# Substitutions in a minibinder against RsfS

The target is the ribosomal silencing factor RsfS from a Myxococcales bacterium.

Target sequence: MTSPTAPTPDTTDAPNQAADDTARRTALQIVGAALDKKAVNAQIVDVRGKVDYCDYVVVMSGRSDRQVTAITKGIDRDLREKHGVRPLGVEGLAQARWVLMDFGDVIVHVFHDEVRGYYDLEALWMDAPRVPYDAAPAD

Starting binder sequence: MTRREKRQRLMALVSFVNKVPAPPFSSFREYLEEFERRVGRVPGENIEALMKFIWRAEKRLAR

A model of the two together, with the target as the first chain:
Amino acid sequence: MTSPTAPTPDTTDAPNQAADDTARRTALQIVGAALDKKAVNAQIVDVRGKVDYCDYVVVMSGRSDRQVTAITKGIDRDLREKHGVRPLGVEGLAQARWVLMDFGDVIVHVFHDEVRGYYDLEALWMDAPRVPYDAAPAD
Amino acid sequence: MTRREKRQRLMALVSFVNKVPAPPFSSFREYLEEFERRVGRVPGENIEALMKFIWRAEKRLAR
């Protein structure tokens, strides 16, 4: 098998409507941009029906404040230039320990690696489906 | 409260966590009251659950 199954979710409660596909696509584009900046441990969490402020939460880490900044700026630039998408807001970039980017239906958390382990936020959504993505090409 | 307003409060929570050190607060209620004093009402149980999760982590490590 060579193709991912991302466009056909296999959960019993997952909607398959076109508007939901747009938010999922944005989350995948965010992860792609973040991986170009060496983000680690990225997860896309499908929180539809589990929280009341967005559809997807994306969580990832950088190993340093400089990398957290680079990831955040890389996401912002790449989504703007390649996809015409801008965040509605960005919080925490000055400290570069916990950055939140508000993309409307998608919320992005970029943590310094030490801070991510400290809070372990994805445990709040342990039971939520994860959206698969291609982390890197194999050598 | 709209979805956008809730997300704005989530951004304010991240700002609060980044700026307010792990508690001298003796309870989650006191932590919540300080957030509400600085920012405003917590916009529902989903963000409150996140706040409690954060507070427990900070309390455990603050000693």

All structures and outcomes described here are computed rather than measured.

## Contacts along helices 1 and 3

Do S15→L, V17→L, I47→L and L61→F leave binding unchanged from the starting design?

Prediction: No, binding drops sharply. The original residues touch the target's E91 (from S15), W98 and Y119 (from V17), Y53 (from I47) and Y118 (from L61). The mutant cannot be placed reliably on the target, so the cause stays open.

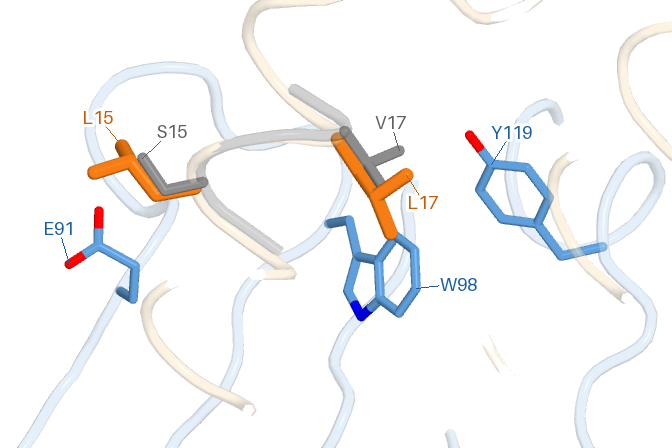
V17→L and S15→L near target E91, W98 and Y119, with old side chains in gray, new ones in orange and target residues in blue. These views use one predicted model apiece and draw its polar contacts as dashes; the discussion ignores those that don't recur across predictions.

Compared with the starting design, does the mutant with R3→F and M11→I bind better?

Prediction: No, binding declines steeply, and no dependable pose emerges. Phenylalanine cannot replace R3's salt bridges to target D55 and D105, and branched isoleucine may fit poorly where M11 lies across target G89, V90, E91 and L100. Either could be responsible.

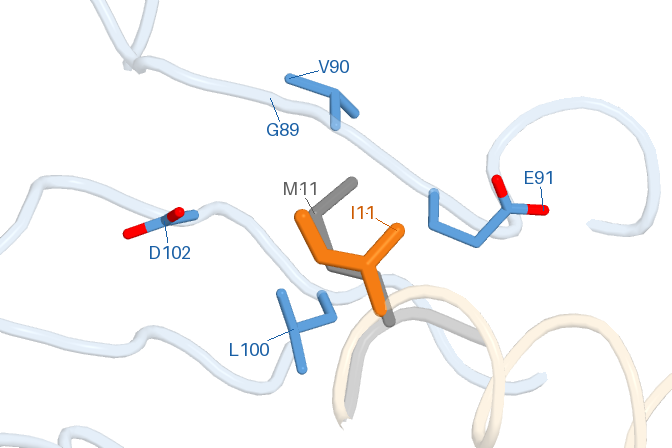
M11→I beside target G89, V90, E91, L100 and D102.

Is the mutant with N46→F and E58→V an improvement or a regression in binding?

Prediction: Neither; it performs on par. Binder position 46 gives up target V51 and a hydrogen bond to D52 to rest against target Y53, which binder K6 now touches and I47 no longer does. Position 58 trades its hydrogen bond to target Y119 for one from its backbone to Y118. Gains and losses may cancel.

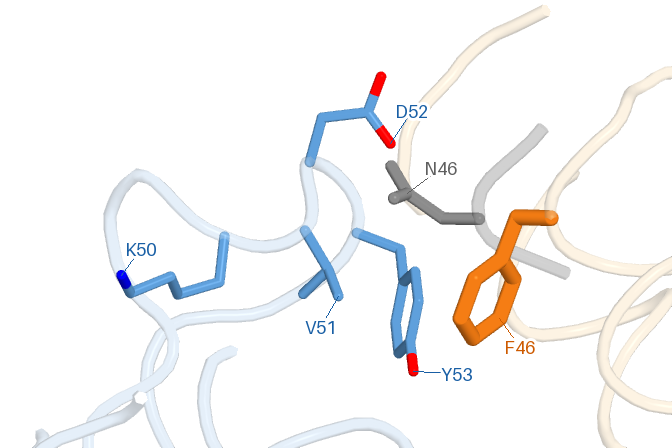
N46→F beside target V51, D52 and Y53.

## Helix 1 and the target's aspartates

Is there any binding penalty from R7→K, L10→E and S15→A?

Prediction: Yes, a large one, with no trustworthy pose. Binder R7 normally forms a salt bridge with target D102 and hydrogen bonds to the backbone of target Y53 and G104, a network lysine may not reproduce. Glutamate also puts a charge where L10 meets target Y53 and L100, a plausible cost.

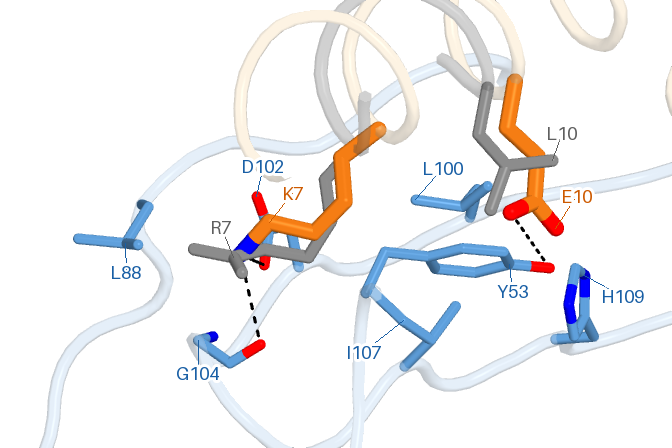
R7→K and L10→E among target Y53, L100, D102 and G104.

What happens to binding when the binder carries R3→Q and E58→W?

Prediction: It probably stays level. Binder Q3 still touches target Y53 but loses C54 and the salt bridges to D55 and D105. Binder W58 keeps a hydrogen bond to target Y119 and leans on Y118. Either the salt bridges are dispensable or the tryptophan compensates.

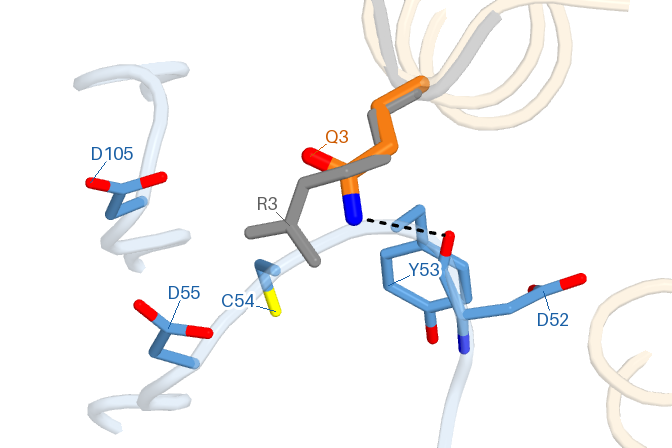
R3→Q near target Y53, C54, D55 and D105.

Do L10→M, V14→Y and I47→L leave binding unchanged?

Prediction: No, binding goes down. Binder M10 adds target I107, Y14 exchanges target E91 for H109, and L47 stays on target Y53. Meanwhile binder R7 loses its hydrogen bond to the target's Y53 backbone, and S15 and V17 lose E91 and W98 respectively. The bulky tyrosine may push helix 1 out of position.

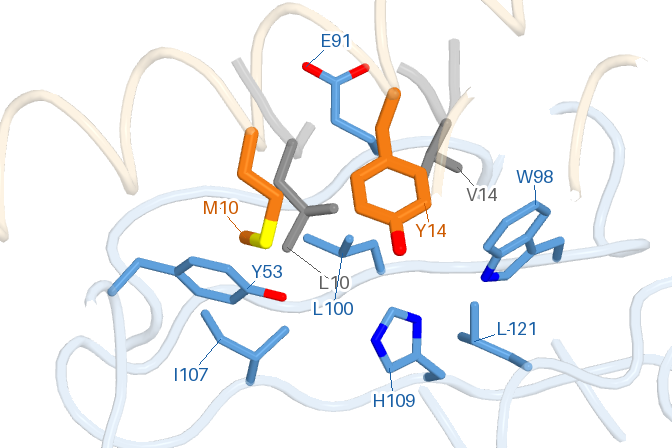
V14→Y and L10→M near target Y53, W98, L100, I107 and H109.

Does the mutant with R7→N, M11→L and E58→F bind better than the best design so far, still the starting one?

Prediction: No, binding is on a par. Binder N7 keeps both hydrogen bonds to the target backbone and replaces the D102 salt bridge with a hydrogen bond, suggesting that a neutral donor can serve here. L11 retains methionine's contacts and adds target D102, while F58 shifts from target Y119 to Y118.

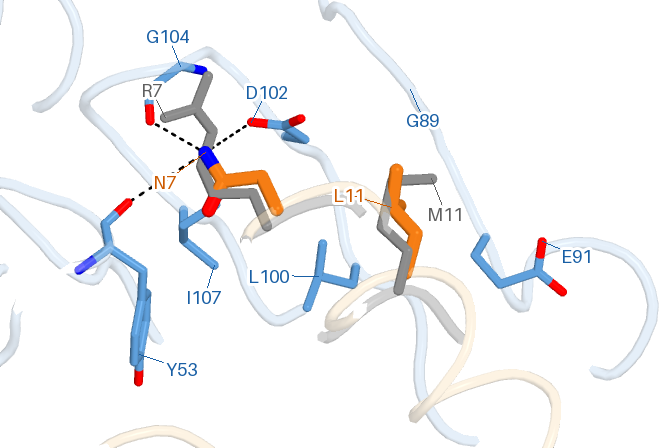
R7→N and M11→L near target Y53, G89, L100, D102 and G104.

## Around the target's D102 and D120

Are N18→Q and F53→Y an improvement or a regression in binding?

Prediction: Neither; the mutant holds even. Binder Q18 keeps the hydrogen bond to the target's W98 backbone but leaves Q95. The binder's new tyrosine hydrogen-bonds to the backbone of target D120 and touches L121 and L124, giving up A123. The extra bond brings no evident net gain.

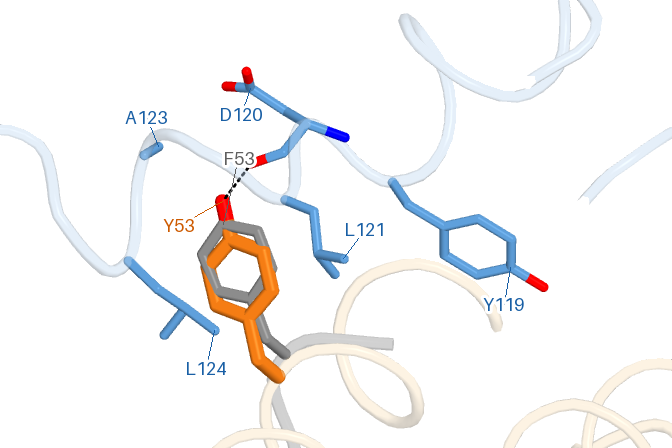
F53→Y beside target D120, L121, A123 and L124.

Do R7→E and I47→M carry a binding penalty?

Prediction: Yes, they do. Binder E7 sets a negative charge next to target D102, and the salt bridge and both backbone hydrogen bonds disappear. Since binder M47 still touches target Y53, the charge reversal is the likelier cause.

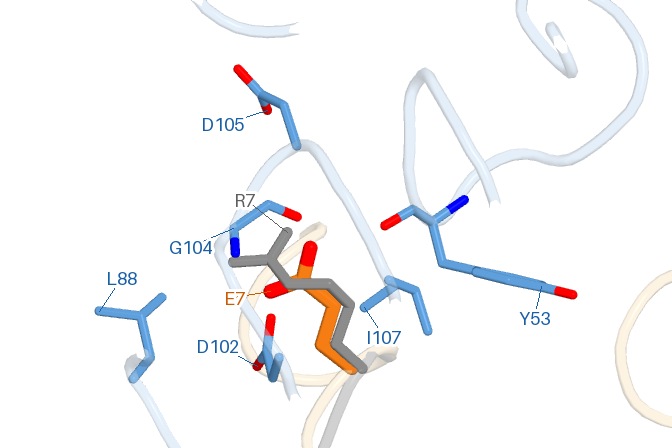
R7→E near target Y53, D102, G104 and D105.

What happens to binding with N46→H and F53→H?

Prediction: It probably improves, and by a wide margin. Binder H46 lies against target V51, D52 and Y53, replacing asparagine's hydrogen bond to D52. Binder H53 keeps target L124 and hydrogen-bonds to the backbone of Y119 and D120. A compact ring that both packs and hydrogen-bonds may suit these partly polar sites, though neither substitution is tested alone. Both carry forward in the new best design so far.

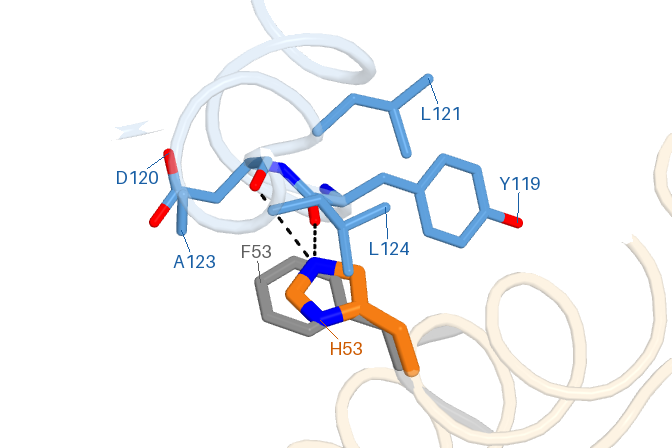
F53→H beside target Y119, D120 and L124.

## Helix 1 over the target's strands

Do V17→M and L61→W leave binding unchanged from the two-histidine design?

Prediction: No, binding goes down. Valine touches both target W98 and Y119, whereas methionine keeps only W98. Binder W61 meets just target Y118, as leucine does. The added bulk may fit poorly, although binder I54 picks up target L121.

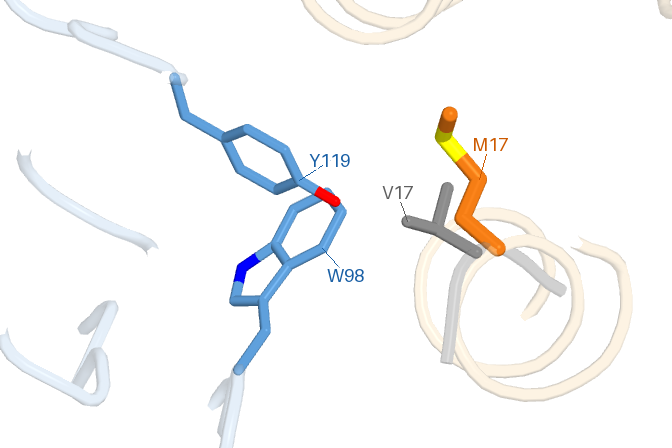
V17→M beside target W98 and Y119.

Against the best design so far, do R3→M, L10→F and V17→N improve binding?

Prediction: No, binding falls a long way, leaving no credible pose. The mutant removes R3's charge, puts a rigid ring where L10 fits against target Y53, L100 and I107, and brings a polar group to V17's place on target W98 and Y119. Their separate effects are unknown.

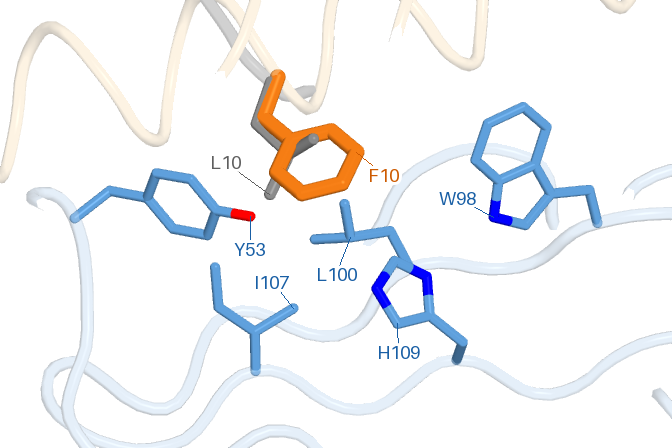
L10→F among target Y53, L100 and I107.

Is the mutant with L10→K, M11→Q, S15→A and V17→L an improvement or a regression in binding?

Prediction: A severe regression, and its placement is uncertain. Binder L10 and M11 both cover target L100, so charged and polar replacements plausibly spoil a hydrophobic patch. Alanine also cannot make the hydrogen bond that S15 forms with target E91 in the best design so far.

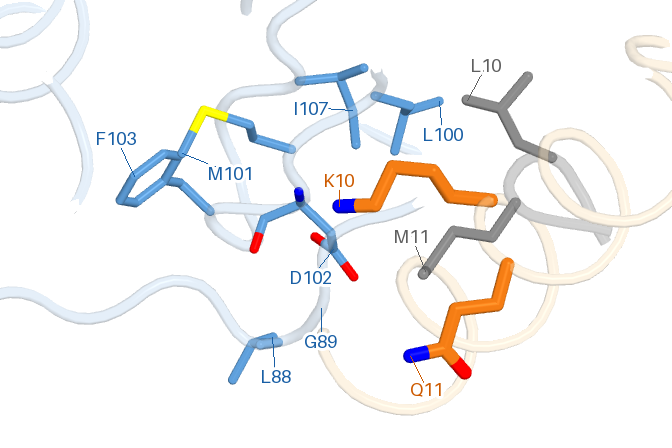
L10→K and M11→Q, laid onto the earlier design's pose, near target G89, L100, D102 and I107.

## The hydrophobic patch and its edges

Is there any binding penalty from N18→E, G44→N and L50→F?

Prediction: None; they bring a bonus. Binder L50 touches only target L124 at this stage, while F50 reaches W98, H109, L121, L124 and W125, apparently filling a largely hydrophobic pocket. Binder N44 adds a hydrogen bond to target D52 where glycine has no steady contact. E18 keeps target Q95 but loses the bond to W98's backbone, and binder L10 and V17 shed some contacts. The credit cannot be divided, and all three substitutions join the best design so far.

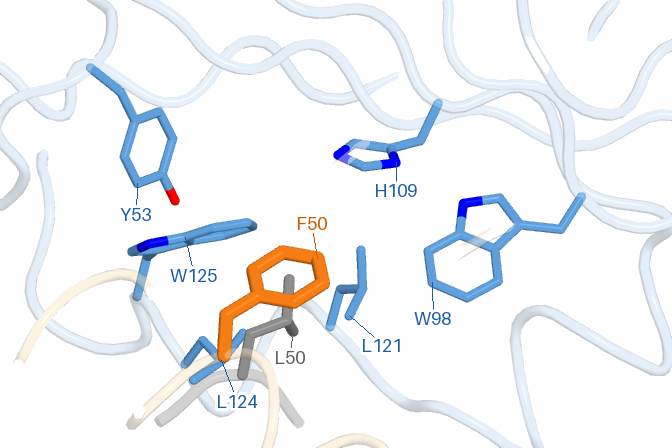
L50→F among target W98, H109, L121, L124 and W125.

What happens to binding when this design takes on F50→H, E58→R and L61→Y?

Prediction: It probably deteriorates. Binder H50 hydrogen-bonds to target Y53 and keeps L124 but loses W98, H109, L121 and W125. R58 touches target Y118 and Y119 without glutamate's hydrogen bond, and Y61 stays on Y118. Leaving the pocket underfilled is a likely cost.

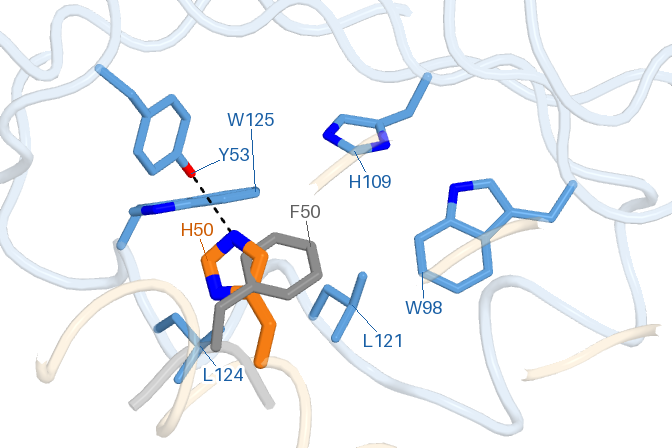
F50→H near target Y53, W98, L121, L124 and W125.

Do R3→Y, A49→I and L61→F leave binding unchanged?

Prediction: No, binding goes down greatly. Binder Y3 rests on target D52 and Y53 without arginine's salt bridges, and R7 loses its hydrogen bond to the target's Y53 backbone. Position 49 only grazes target L124 either way, and F61 remains on Y118. As glutamine is tolerated at position 3 in an earlier mutant, lost charge alone may not explain the drop; the ring could be disturbing helix 1.

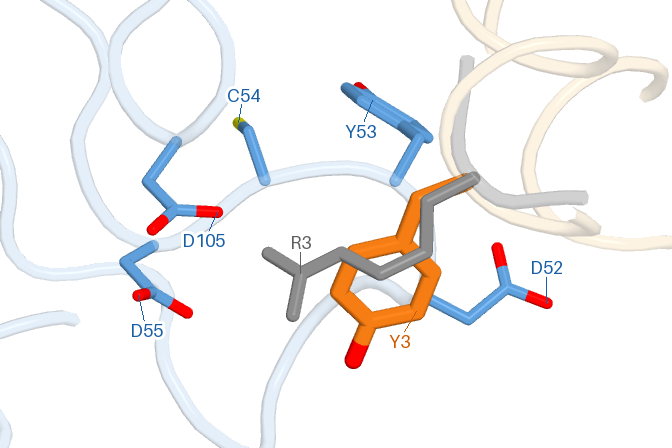
R3→Y near target D52, Y53, D55 and D105.

Do M11→S, V14→L, H46→I and F50→S improve binding over the best design so far?

Prediction: No, binding declines heavily, and no convincing pose is found. Serines are probably too small and polar to cover target L100 as M11 does or fill F50's pocket. Isoleucine replaces H46, which here hydrogen-bonds to the backbone of target K50, and leucine may crowd V14's site on target W98.

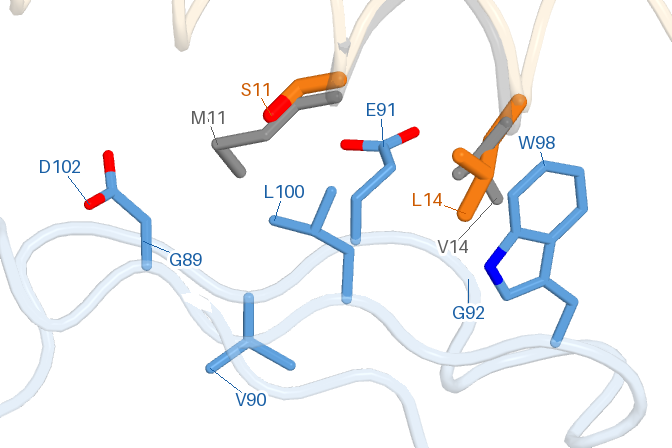
V14→L and M11→S near target G89, E91, W98 and L100.

Is the mutant with M11→L, P24→E, E58→L and L61→A an improvement or a regression in binding?

Prediction: An improvement, and all four substitutions are kept. Binder L11 holds methionine's contacts and adds target D102, while L13 newly touches target W98. L58 rests on target Y119 without a hydrogen bond, A61 still reaches Y118, and loop position 24 has no steady contact before or after. These modest changes do not clearly explain the gain, and M11→L also appears in an earlier mutant that stays level.

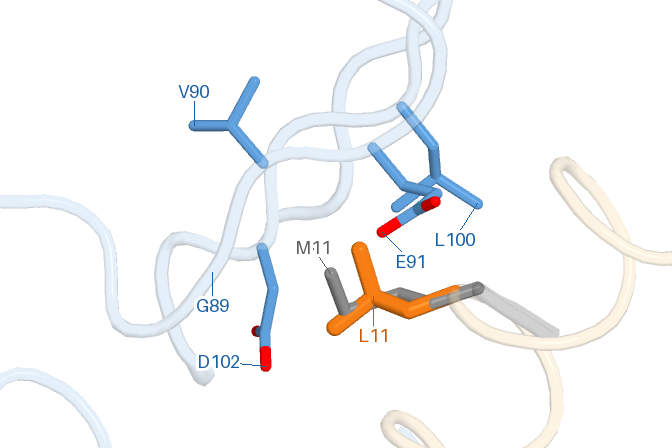
M11→L beside target G89, V90, E91, L100 and D102.

## What the target wants from a binder

This last mutant is the best overall, with a confidently modelled interface and much better predicted binding than the start. It carries M11→L, N18→E, P24→E, G44→N, N46→H, L50→F, F53→H, E58→L and L61→A.

Final binder sequence: MTRREKRQRLLALVSFVEKVPAPEFSSFREYLEEFERRVGRVPNEHIEAFMKHIWRALKRAAR

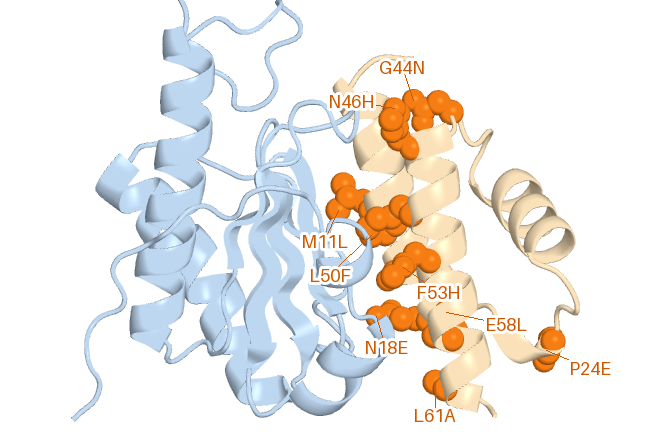
The final complex, with the target in pale blue, the binder in pale orange and side chains that differ from the start as orange spheres.

Because substitutions come in groups, each preference is an inference. The predictions favor a hydrophobic center: phenylalanine at binder position 50 in the pocket around target W98, L121, L124 and W125, leucine at 10, leucine or methionine at 11 over target L100, valines at 14 and 17, and isoleucine at 47 against target Y53.

Around that center, they favor polar partners for the target's aspartates and backbone. Binder position 7 suits a hydrogen-bond donor, arginine or asparagine, facing target D102. The best design also has R3 toward target D55 and D105, K6 and N44 toward D52, and histidines at 46 and 53 bonding to the target backbone. Position 58 accepts varied side chains, and alanine suffices at 61.

The predictions argue against a negative charge at binder position 7, charged or polar residues at 10, 11 and 50, larger side chains at 14 and 17, and aromatic rings at 3 and 61, all of which appear only in mutants expected to bind worse.